# Tuning a minibinder against a DUF2383 domain-containing protein

The target is a bacterial DUF2383 domain-containing protein.

Target sequence: MDKDQAFKNLIHLVQLDIDAVHAYDQAIKNIDVPAIKDQLLKFRDDHKRHVDELSPEITALGGTPPEFSKDFKGYLISGFTSLRSSTGTEGALKAMHSNEKMTNKNYDEAMTWSLPESAKAIVTKGFNDERIHIDYIARTLDKRTWEGMENTSSSSTLNP

Starting binder sequence: NPPFTSEELDAVLDEMYEELMELVNATDDKEEIKALLREMIAILEASGNPDANPFIEHFRSFLQ

In silico complex, binder last:
């Protein structure tokens, strides 16, 4: 992979992370379960760190890192995320599950790229982060753990 | 055709979210993205479910 293709590929990956930060910011606003909110905040910060770590690698390859700001695509996706999240914790988790499916797909693809060793190391750490994110969100949706935290009084009724 | 149920609308919105994510990741071409938004609006308008209205309004704001 030549330098132009390498930094172009990394730019697309960084933009995905930027979009994920904005999507997490919207989803978190509608979560009222502190333990889940805190965990998603950590995942959001992981995506921010990916941007911070990959941006110098793009520059070293002769590219220009994307600005960390909302653009046309960012406003489109974050607004959609906000609307999907309006039902609360479940809606927020569903939106971020779909978002993390995309980040996992792209980081999985990035693991096949021919990159300088420093960039490859960062991508590998990012790939591991993305697996942690989607595993937590999928498990939380499957187990519906927010119900034990939101409706503690209702859990004693044994489902009559 | 009867209106979409809440369950049908939810499923369509999940598919739309993922399809939109895939397109915005694949292209910087605003006209390609707007074309997909027009298609999604048409589906949501045909749904007959007023819960789709905020999504229609959101997508329309990007078609200017």
């Amino acid at each position: 992979m030549d330098k132009d293709q390498a930094f172009k590929n990394l730019i697309h990956l960084v933009q995905l992370d930027i979009d994920a930060v904005h999507a997490y910011d919207q989803a978190i606003k509608n979560i009222d379960v502190p333990a889940i909110k805190d965990q998603l905040l950590k995942f959001r910060d992981d995506h921010k760190r990916h941007v911070d770590e990959l941006s110098p690698e793009i520059t070293a390859l002769g590219g220009t890192p994307p600005e960390f700001s909302k653009d046309f695509k960012g406003y489109l996706i974050s607004g959609f995320t906000s609307l999907r999240s309006s039902t609360g914790t479940e809606g927020a988790l569903k939106a971020m599950h779909s978002n993390e499916k995309m980040t996992n797909k792209n980081y999985d693809e990035a693991m096949t790229w021919s990159l300088p060793e420093s960039a490859k190391a960062i991508v590998t750490k990012g790939f591991n982060d993305e697996r942690i994110h989607i595993d937590y969100i999928a498990r939380t949706l499957d187990k519906r753990t927010w119900e034990g935290m939101e409706n503690t009084s209702s859990s004693s009724t044994l489902n009559p | 055709n009867p209106p979409f149920t809440s369950e049908e609308l939810d499923a369509v919105l999940d598919e739309m979210y993922e399809e939109l994510m895939e397109l915005v990741n694949a292209t910087d071409d605003k006209e390609e993205i707007k074309a997909l938004l027009r298609e999604m609006i048409a589906i949501l308008e045909a749904s007959g479910n007023p819960d789709a209205n905020p999504f229609i309004e959101h997508f329309r704001s990007f078609l200017q």

All structures and binding effects described here come from computer predictions, not from measurements at the bench.

## Design 1: E18R/F55L

In the binder's first helix, E18 hydrogen-bonds to target S98 and forms a salt bridge with K101. F55, in its third helix, rests against target F80, L83 and R84. What happens with arginine and leucine in their places?

Prediction: Modelled affinity falls. R18 only grazes target M102, and L55 no longer reaches R84. Charge reversal and reduced packing could each contribute. The starting binder remains the parent sequence, the best so far and the basis for the next swap.

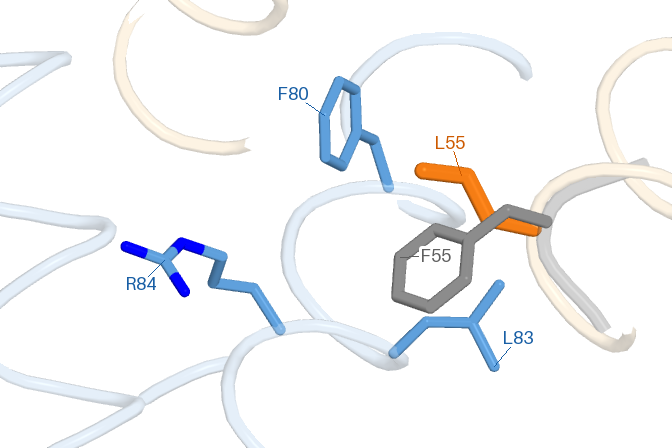
F55L, with the old side chain in gray, the new one in orange, and target F80, L83 and R84 in blue. These views use one predicted model apiece and draw its polar contacts as dashes; the discussion ignores those that don't recur across predictions.

## Design 2: E18L/E22F

Binder E18 pairs with target K101, while E22 pairs with target K105 and touches M102. How do hydrophobic side chains compare with these glutamates?

Prediction: The effect on computed affinity is negative, so the parent sequence stays. Neither new residue makes a lasting contact with the target. This lysine-bearing patch seems to suit negative charges better than greasy side chains.

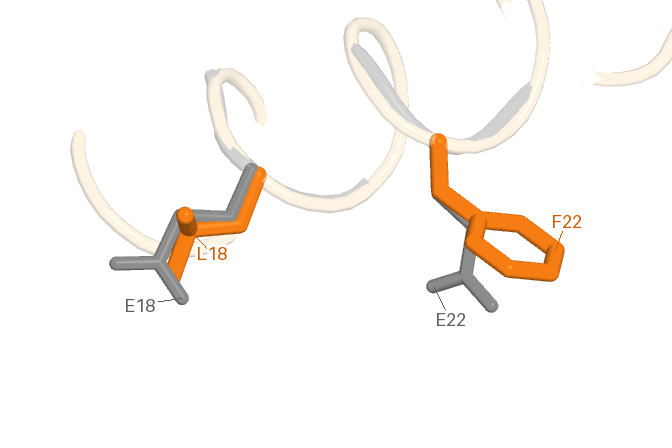
E18L/E22F, with the old binder overlaid on the new pose and no target residue near enough to draw.

## Design 3: K34E/F55R

K34, in the binder's second helix, leans on target F72, and F55 covers target F80, L83 and R84. What if the first reverses its charge and the second becomes arginine?

Prediction: Expected affinity falls sharply, and the swaps are dropped. E34 loses hold of the target. R55 touches target L83 and hydrogen-bonds to its backbone, but leaves F80 and R84. A positive charge beside target R84 is probably unfavorable, though K34E may share the blame.

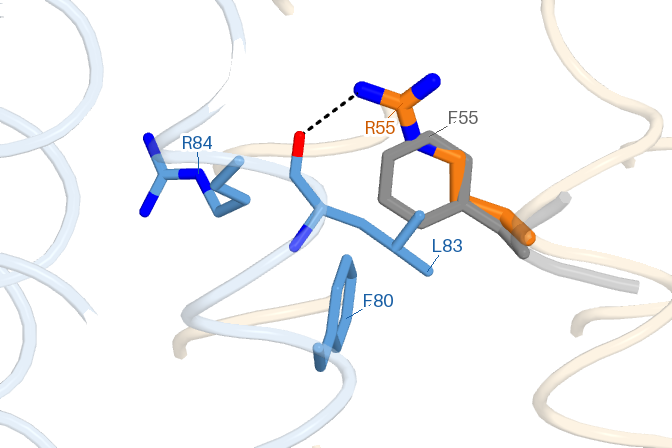
F55R beside target F80, L83 and R84.

## Design 4: N25R

Binder N25, at the end of the first helix, hydrogen-bonds to target N106. What does a longer, charged arginine do here?

Prediction: Computed affinity falls, so N25 stays. R25 keeps the hydrogen bond, packs against target N106 and adds a salt bridge to E109. These contacts do not explain the decline.

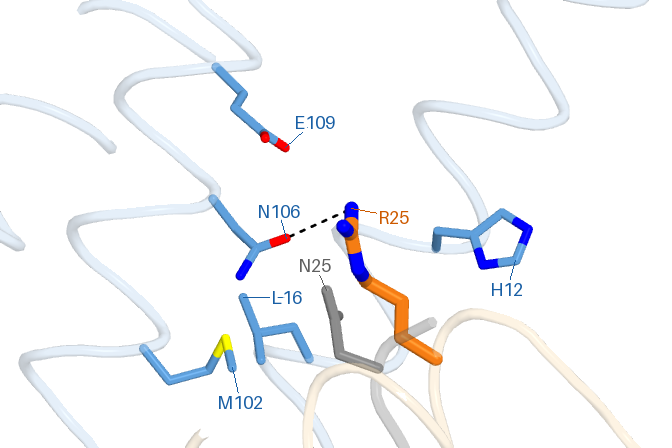
N25R among target H12, L16, M102, N106 and E109.

## Design 5: Y17W

Midway along the binder's first helix, Y17 sits against target F80, T81, S98 and N99, with a hydrogen bond to T81. How does tryptophan fare?

Prediction: The swap has a negative effect on modelled binding and is set aside. W17 reaches target I77 and hydrogen-bonds to S98 and the A95 backbone, but loses T81. Binder M16 and L20 also come off target F80, suggesting that the larger ring disturbs its neighbors' packing.

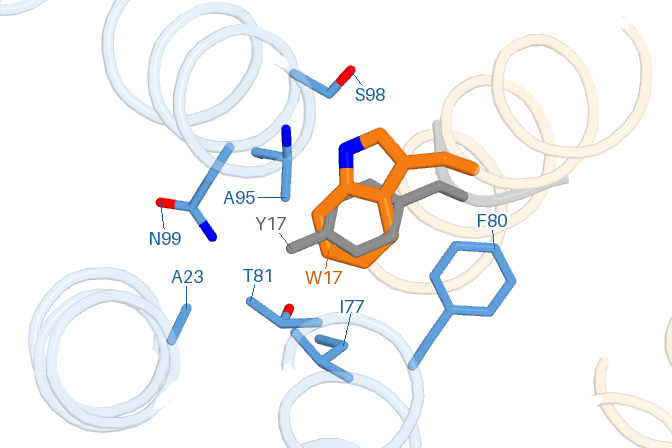
Y17W with nearby target residues, including I77, F80, T81, A95 and S98.

## Design 6: Y17F/M21Q

Binder Y17 hydrogen-bonds to target T81, and M21, a helical turn away, contacts target I77, N99 and M102. What follows when the ring loses its hydroxyl and the methionine becomes glutamine?

Prediction: Expected affinity falls, leaving the parent sequence in place. F17 trades target T81 and N99 for I77 and A95. Q21 hydrogen-bonds to target N99 but gives up I77 and M102. That lost hydrophobic packing is a plausible cause, although this design cannot separate the swaps.

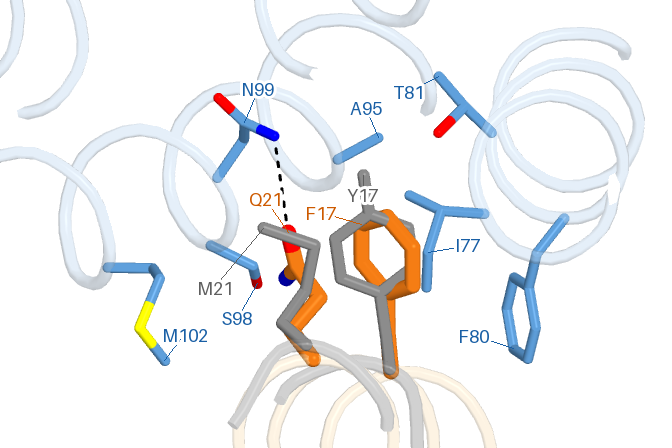
Y17F/M21Q near target residues including I77, F80, T81, N99 and M102.

## Design 7: M21L

Binder M21 lies against target I77, N99 and M102. What if it becomes leucine, also hydrophobic but branched?

Prediction: Modelled affinity rises, and M21L enters the parent sequence. L21 keeps target I77 and N99, and in this model touches S98 in place of M102. A less flexible hydrophobic side chain may settle into this space more readily.

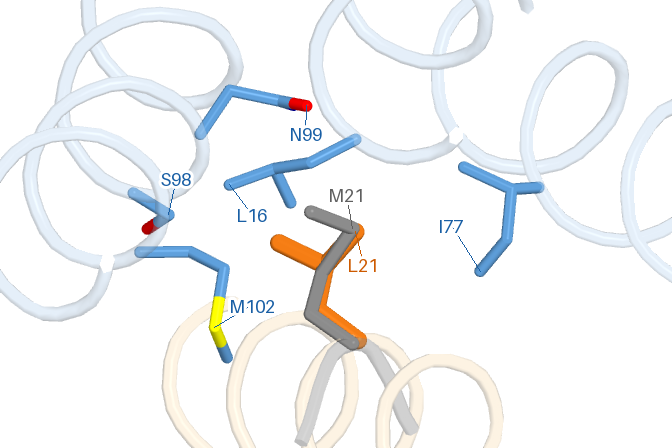
M21L among target L16, I77, S98, N99 and M102.

## Design 8: L13K/F59L

L13, in the binder's first helix, touches target F80 and R84. F59, in its third, touches target L76 and F80. What do lysine and leucine do in these spots?

Prediction: Computed affinity is essentially unchanged, and the parent sequence is retained. K13 keeps only target R84, and L59 only F80. Either the lost contacts matter little or the swaps offset each other.

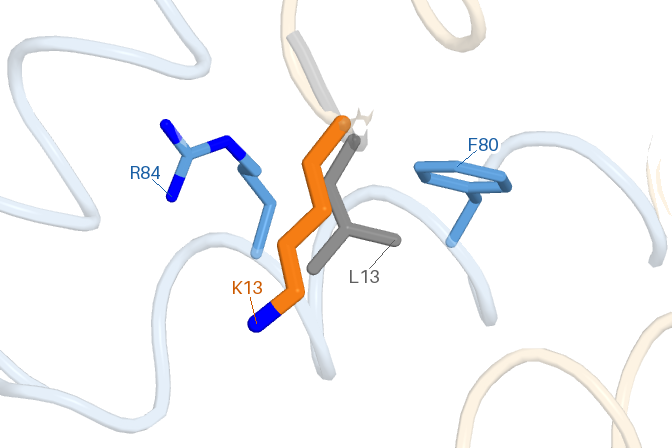
L13K next to target F80 and R84.

## Design 9: L37F/F62Y

Binder L37, in the second helix, meets target L76, while F62, in the third, meets target F72, Y75 and L76. What comes of enlarging both?

Prediction: The modelled effect on binding is negative, and neither swap is kept. F37 adds target F72, and Y62 hydrogen-bonds to the backbone of target Y75 and L76 but stops packing against Y75. Binder L13 and M16 lose target F80, so the extra bulk may shift the first helix.

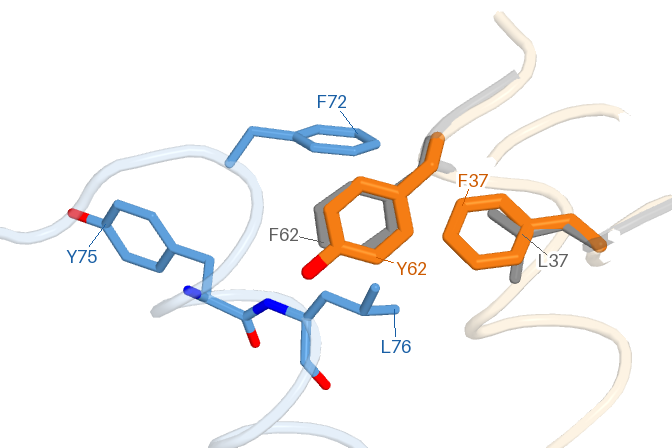
L37F/F62Y alongside target F72, Y75 and L76.

## Design 10: V24T/F59L

Late in the binder's first helix, V24 contacts target K73 and I77 and makes a backbone hydrogen bond with K73. Binder F59 rests on target L76 and F80. How do threonine and leucine compare?

Prediction: Expected affinity rises, and both swaps join M21L in the parent sequence. T24 holds target K73 but loses I77, L59 keeps only target F80, and binder M16 and L20 shed some packing. The contacts offer no explanation for the gain, and neither swap can take sole credit.

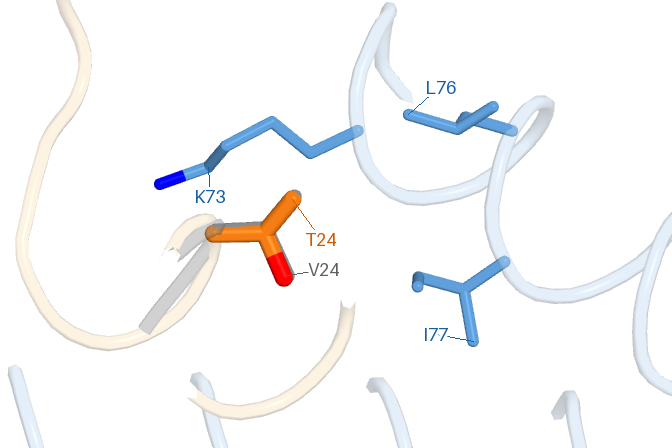
V24T beside target K73, L76 and I77.

## Design 11: M16D

M16, in the binder's first helix, now only brushes target F80. What happens if it becomes aspartate?

Prediction: Computed affinity falls steeply, so M16 stays. D16 has no stable target contact, and changes spread: binder Y17 loses a hydrogen bond to target N99, while binder P54 and H58 lose packing on target L83 and L76, respectively. Methionine may support the binder's own packing, in a hydrophobic setting where a charge is costly.

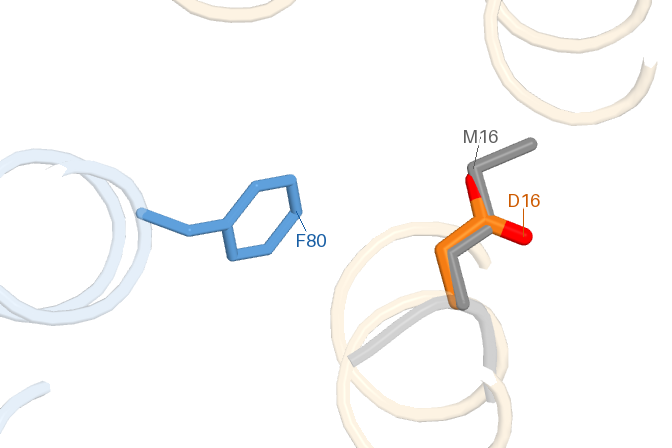
M16D near target F80.

## Design 12: Y17F

Binder Y17 now hydrogen-bonds to target T81 and N99 and also lies against F80, A95 and S98. What does removing its hydroxyl do, with no other swap?

Prediction: Modelled affinity holds about level, and the parent sequence keeps tyrosine. F17 gives up the hydrogen bonds and nestles against target I77, F80, A95 and S98. The ring appears to matter more than the hydroxyl. This also casts suspicion on M21Q in design 6, though the parent sequence differs.

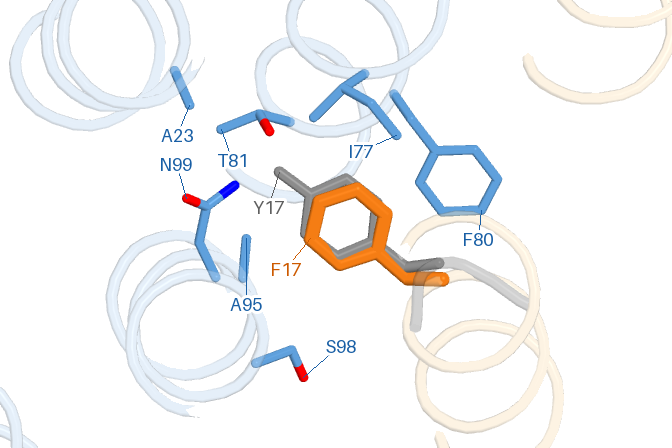
Y17F amid target residues including I77, F80, T81, A95 and N99.

## Design 13: D28I

D28, in the loop after the binder's first helix, forms a salt bridge with target K73. How does isoleucine do in its place?

Prediction: The expected effect on binding is strongly negative, and the swap is discarded. I28 finds no steady partner, and binder T27 loses its backbone hydrogen bond with target K73. The aspartate probably helps hold that lysine against the loop.

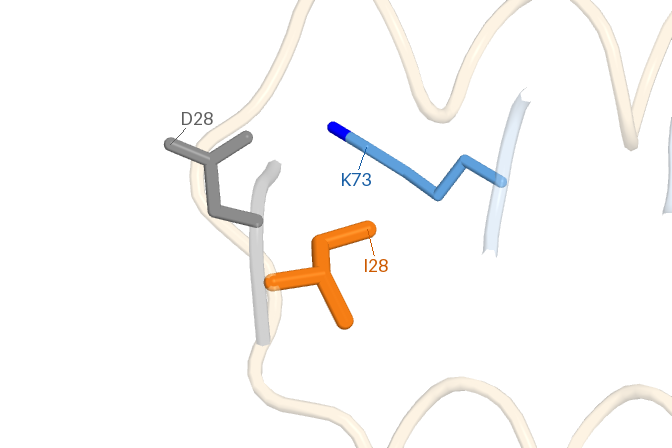
D28I with target K73.

## Design 14: D14T/F55Y

Target R84 forms a salt bridge with D14 in the binder's first helix. It also touches binder F55, as do target F80 and L83. What if these binder residues become threonine and tyrosine?

Prediction: The effect on computed affinity is positive, and the parent sequence takes both swaps. T14 hydrogen-bonds to target R84 in place of the salt bridge. Y55 preserves the ring's packing and adds hydrogen bonds to the backbone of target L83 and R84. Those additions may explain the gain, but T14 could contribute too.

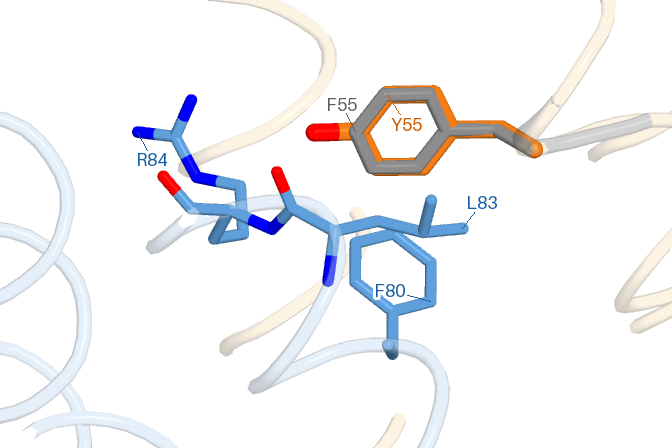
F55Y against target F80, L83 and R84.

## Design 15: E18H/T27D

Binder E18 hydrogen-bonds to target S98 and pairs with K101. In the binder's loop, T27 makes a backbone hydrogen bond with target K73. What do histidine and aspartate bring?

Prediction: Modelled affinity falls a long way, and the parent sequence stands. H18 still touches target S98 and K101, but without the hydrogen bond or salt bridge. D27 lets go of target K73, and binder T24 loses its backbone bond to that lysine as L23 gains one. Disruption at either site could be responsible.

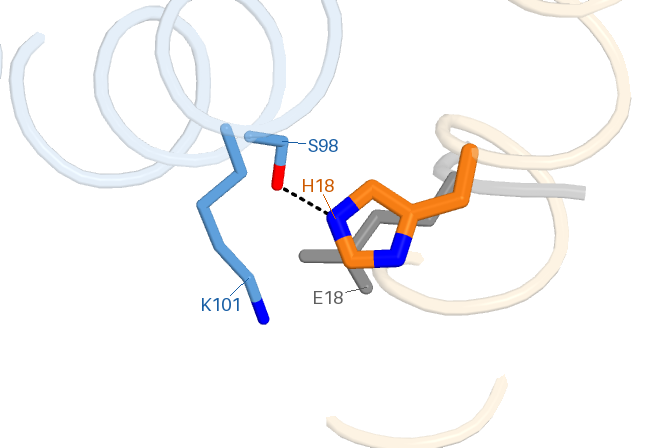
E18H beside target S98 and K101.

## Design 16: L21K

Binder L21 now sits among target I77, S98, N99 and M102. How does lysine, a long chain with a charged tip, compare?

Prediction: Expected affinity falls substantially, so leucine remains. K21 keeps target I77, N99 and M102 and even hydrogen-bonds to N99, while binder Y17 and T24 lose some packing. The cost of partly burying a charge likely outweighs the new bond.

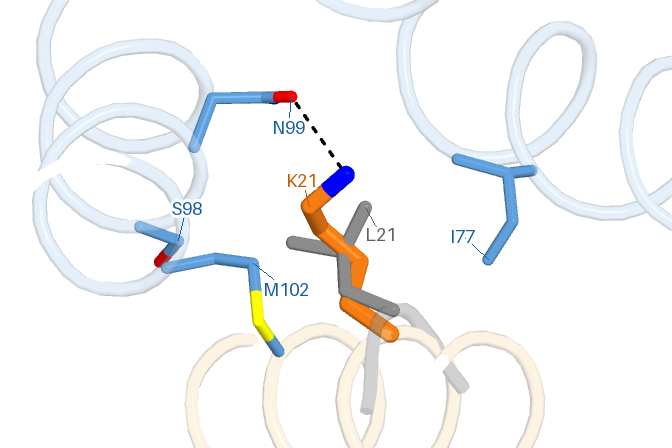
L21K among target I77, S98, N99 and M102.

## Design 17: L13D

Binder L13 leans on target R84. What happens with a negatively charged aspartate beside that arginine?

Prediction: The computed effect on binding is large and negative, and L13 is retained. D13 forms no salt bridge and only skims target F80 and R84, while binder E18, T24 and N25 lose packing farther along the helix. Since lysine is tolerated in design 8, this position may need a stretch of hydrocarbon that aspartate lacks.

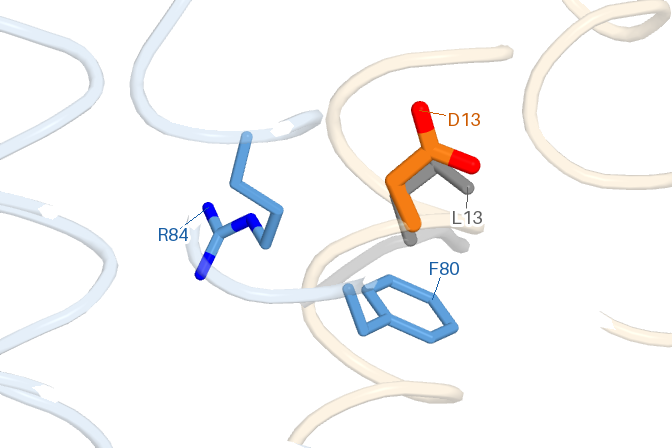
L13D near target F80 and R84.

## Design 18: D10Y/T24I

Early in the binder's first helix, D10 forms salt bridges with target R84 and K94. Binder T24 currently touches target K73 and I77. What results from tyrosine and isoleucine here?

Prediction: Modelled affinity falls, and neither swap is adopted. Y10 rests on target R84 and T87 without the salt bridges, and binder L13 and L20 lose some packing. I24 keeps threonine's contacts, making D10Y the likelier cause, though it is not tested alone.

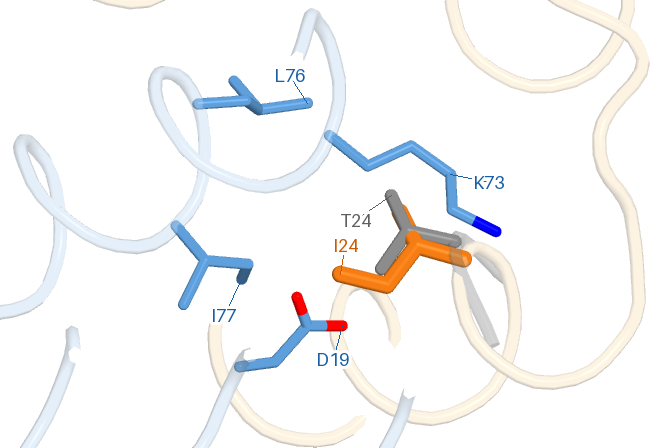
T24I with target D19, K73, L76 and I77.

## The final binder: D14T/M21L/V24T/F55Y/F59L

Design 14 is the best overall. Its predicted affinity is far above that of the starting binder, and its interface is modelled with confidence.

Final binder sequence: NPPFTSEELDAVLTEMYEELLELTNATDDKEEIKALLREMIAILEASGNPDANPYIEHLRSFLQ

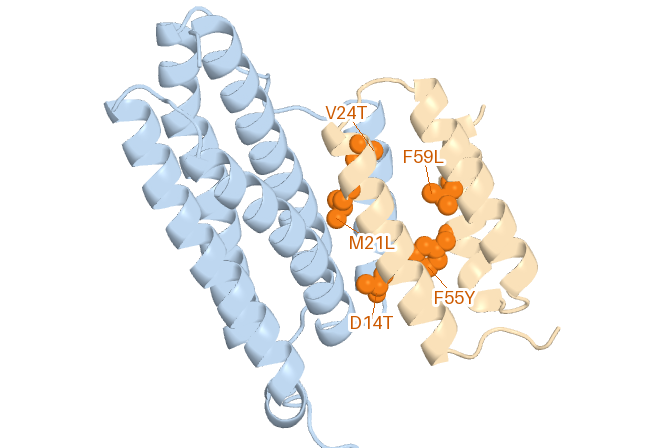
The whole final complex, with the target in pale blue, the binder in pale orange and the D14T/M21L/V24T/F55Y/F59L side chains as orange spheres.

## What this target wants from a binder

The predictions favor an uncharged center on the binder's first helix. Position 21, facing target I77, N99 and M102, does best with leucine, the only swap to raise predicted affinity on its own. Position 17 accepts tyrosine or phenylalanine against target F80 and S98. Binder L13 and M16 are worth keeping despite their sparse target contacts.

Around that center, the models favor acidic residues facing the target's positive charges: binder D10 with target R84 and K94, E18 with K101, E22 with K105, and D28 with K73. The evidence is cleanest for D28, since the others change only in paired swaps.

On the binder's third helix, the predictions favor an aromatic ring at 55 against target F80, L83 and R84, while binder H58 and F62 cover the patch around target L76. Binder Y55 is favored together with T14, and L59 together with T24.

The predictions argue against aspartate at binder positions 13 or 16, tryptophan at 17, lysine at 21, arginine at 25, and hydrophobic replacements for those acidic residues. They also caution against judging a swap by its new contacts, because an added hydrogen bond or salt bridge can accompany a fall in predicted affinity.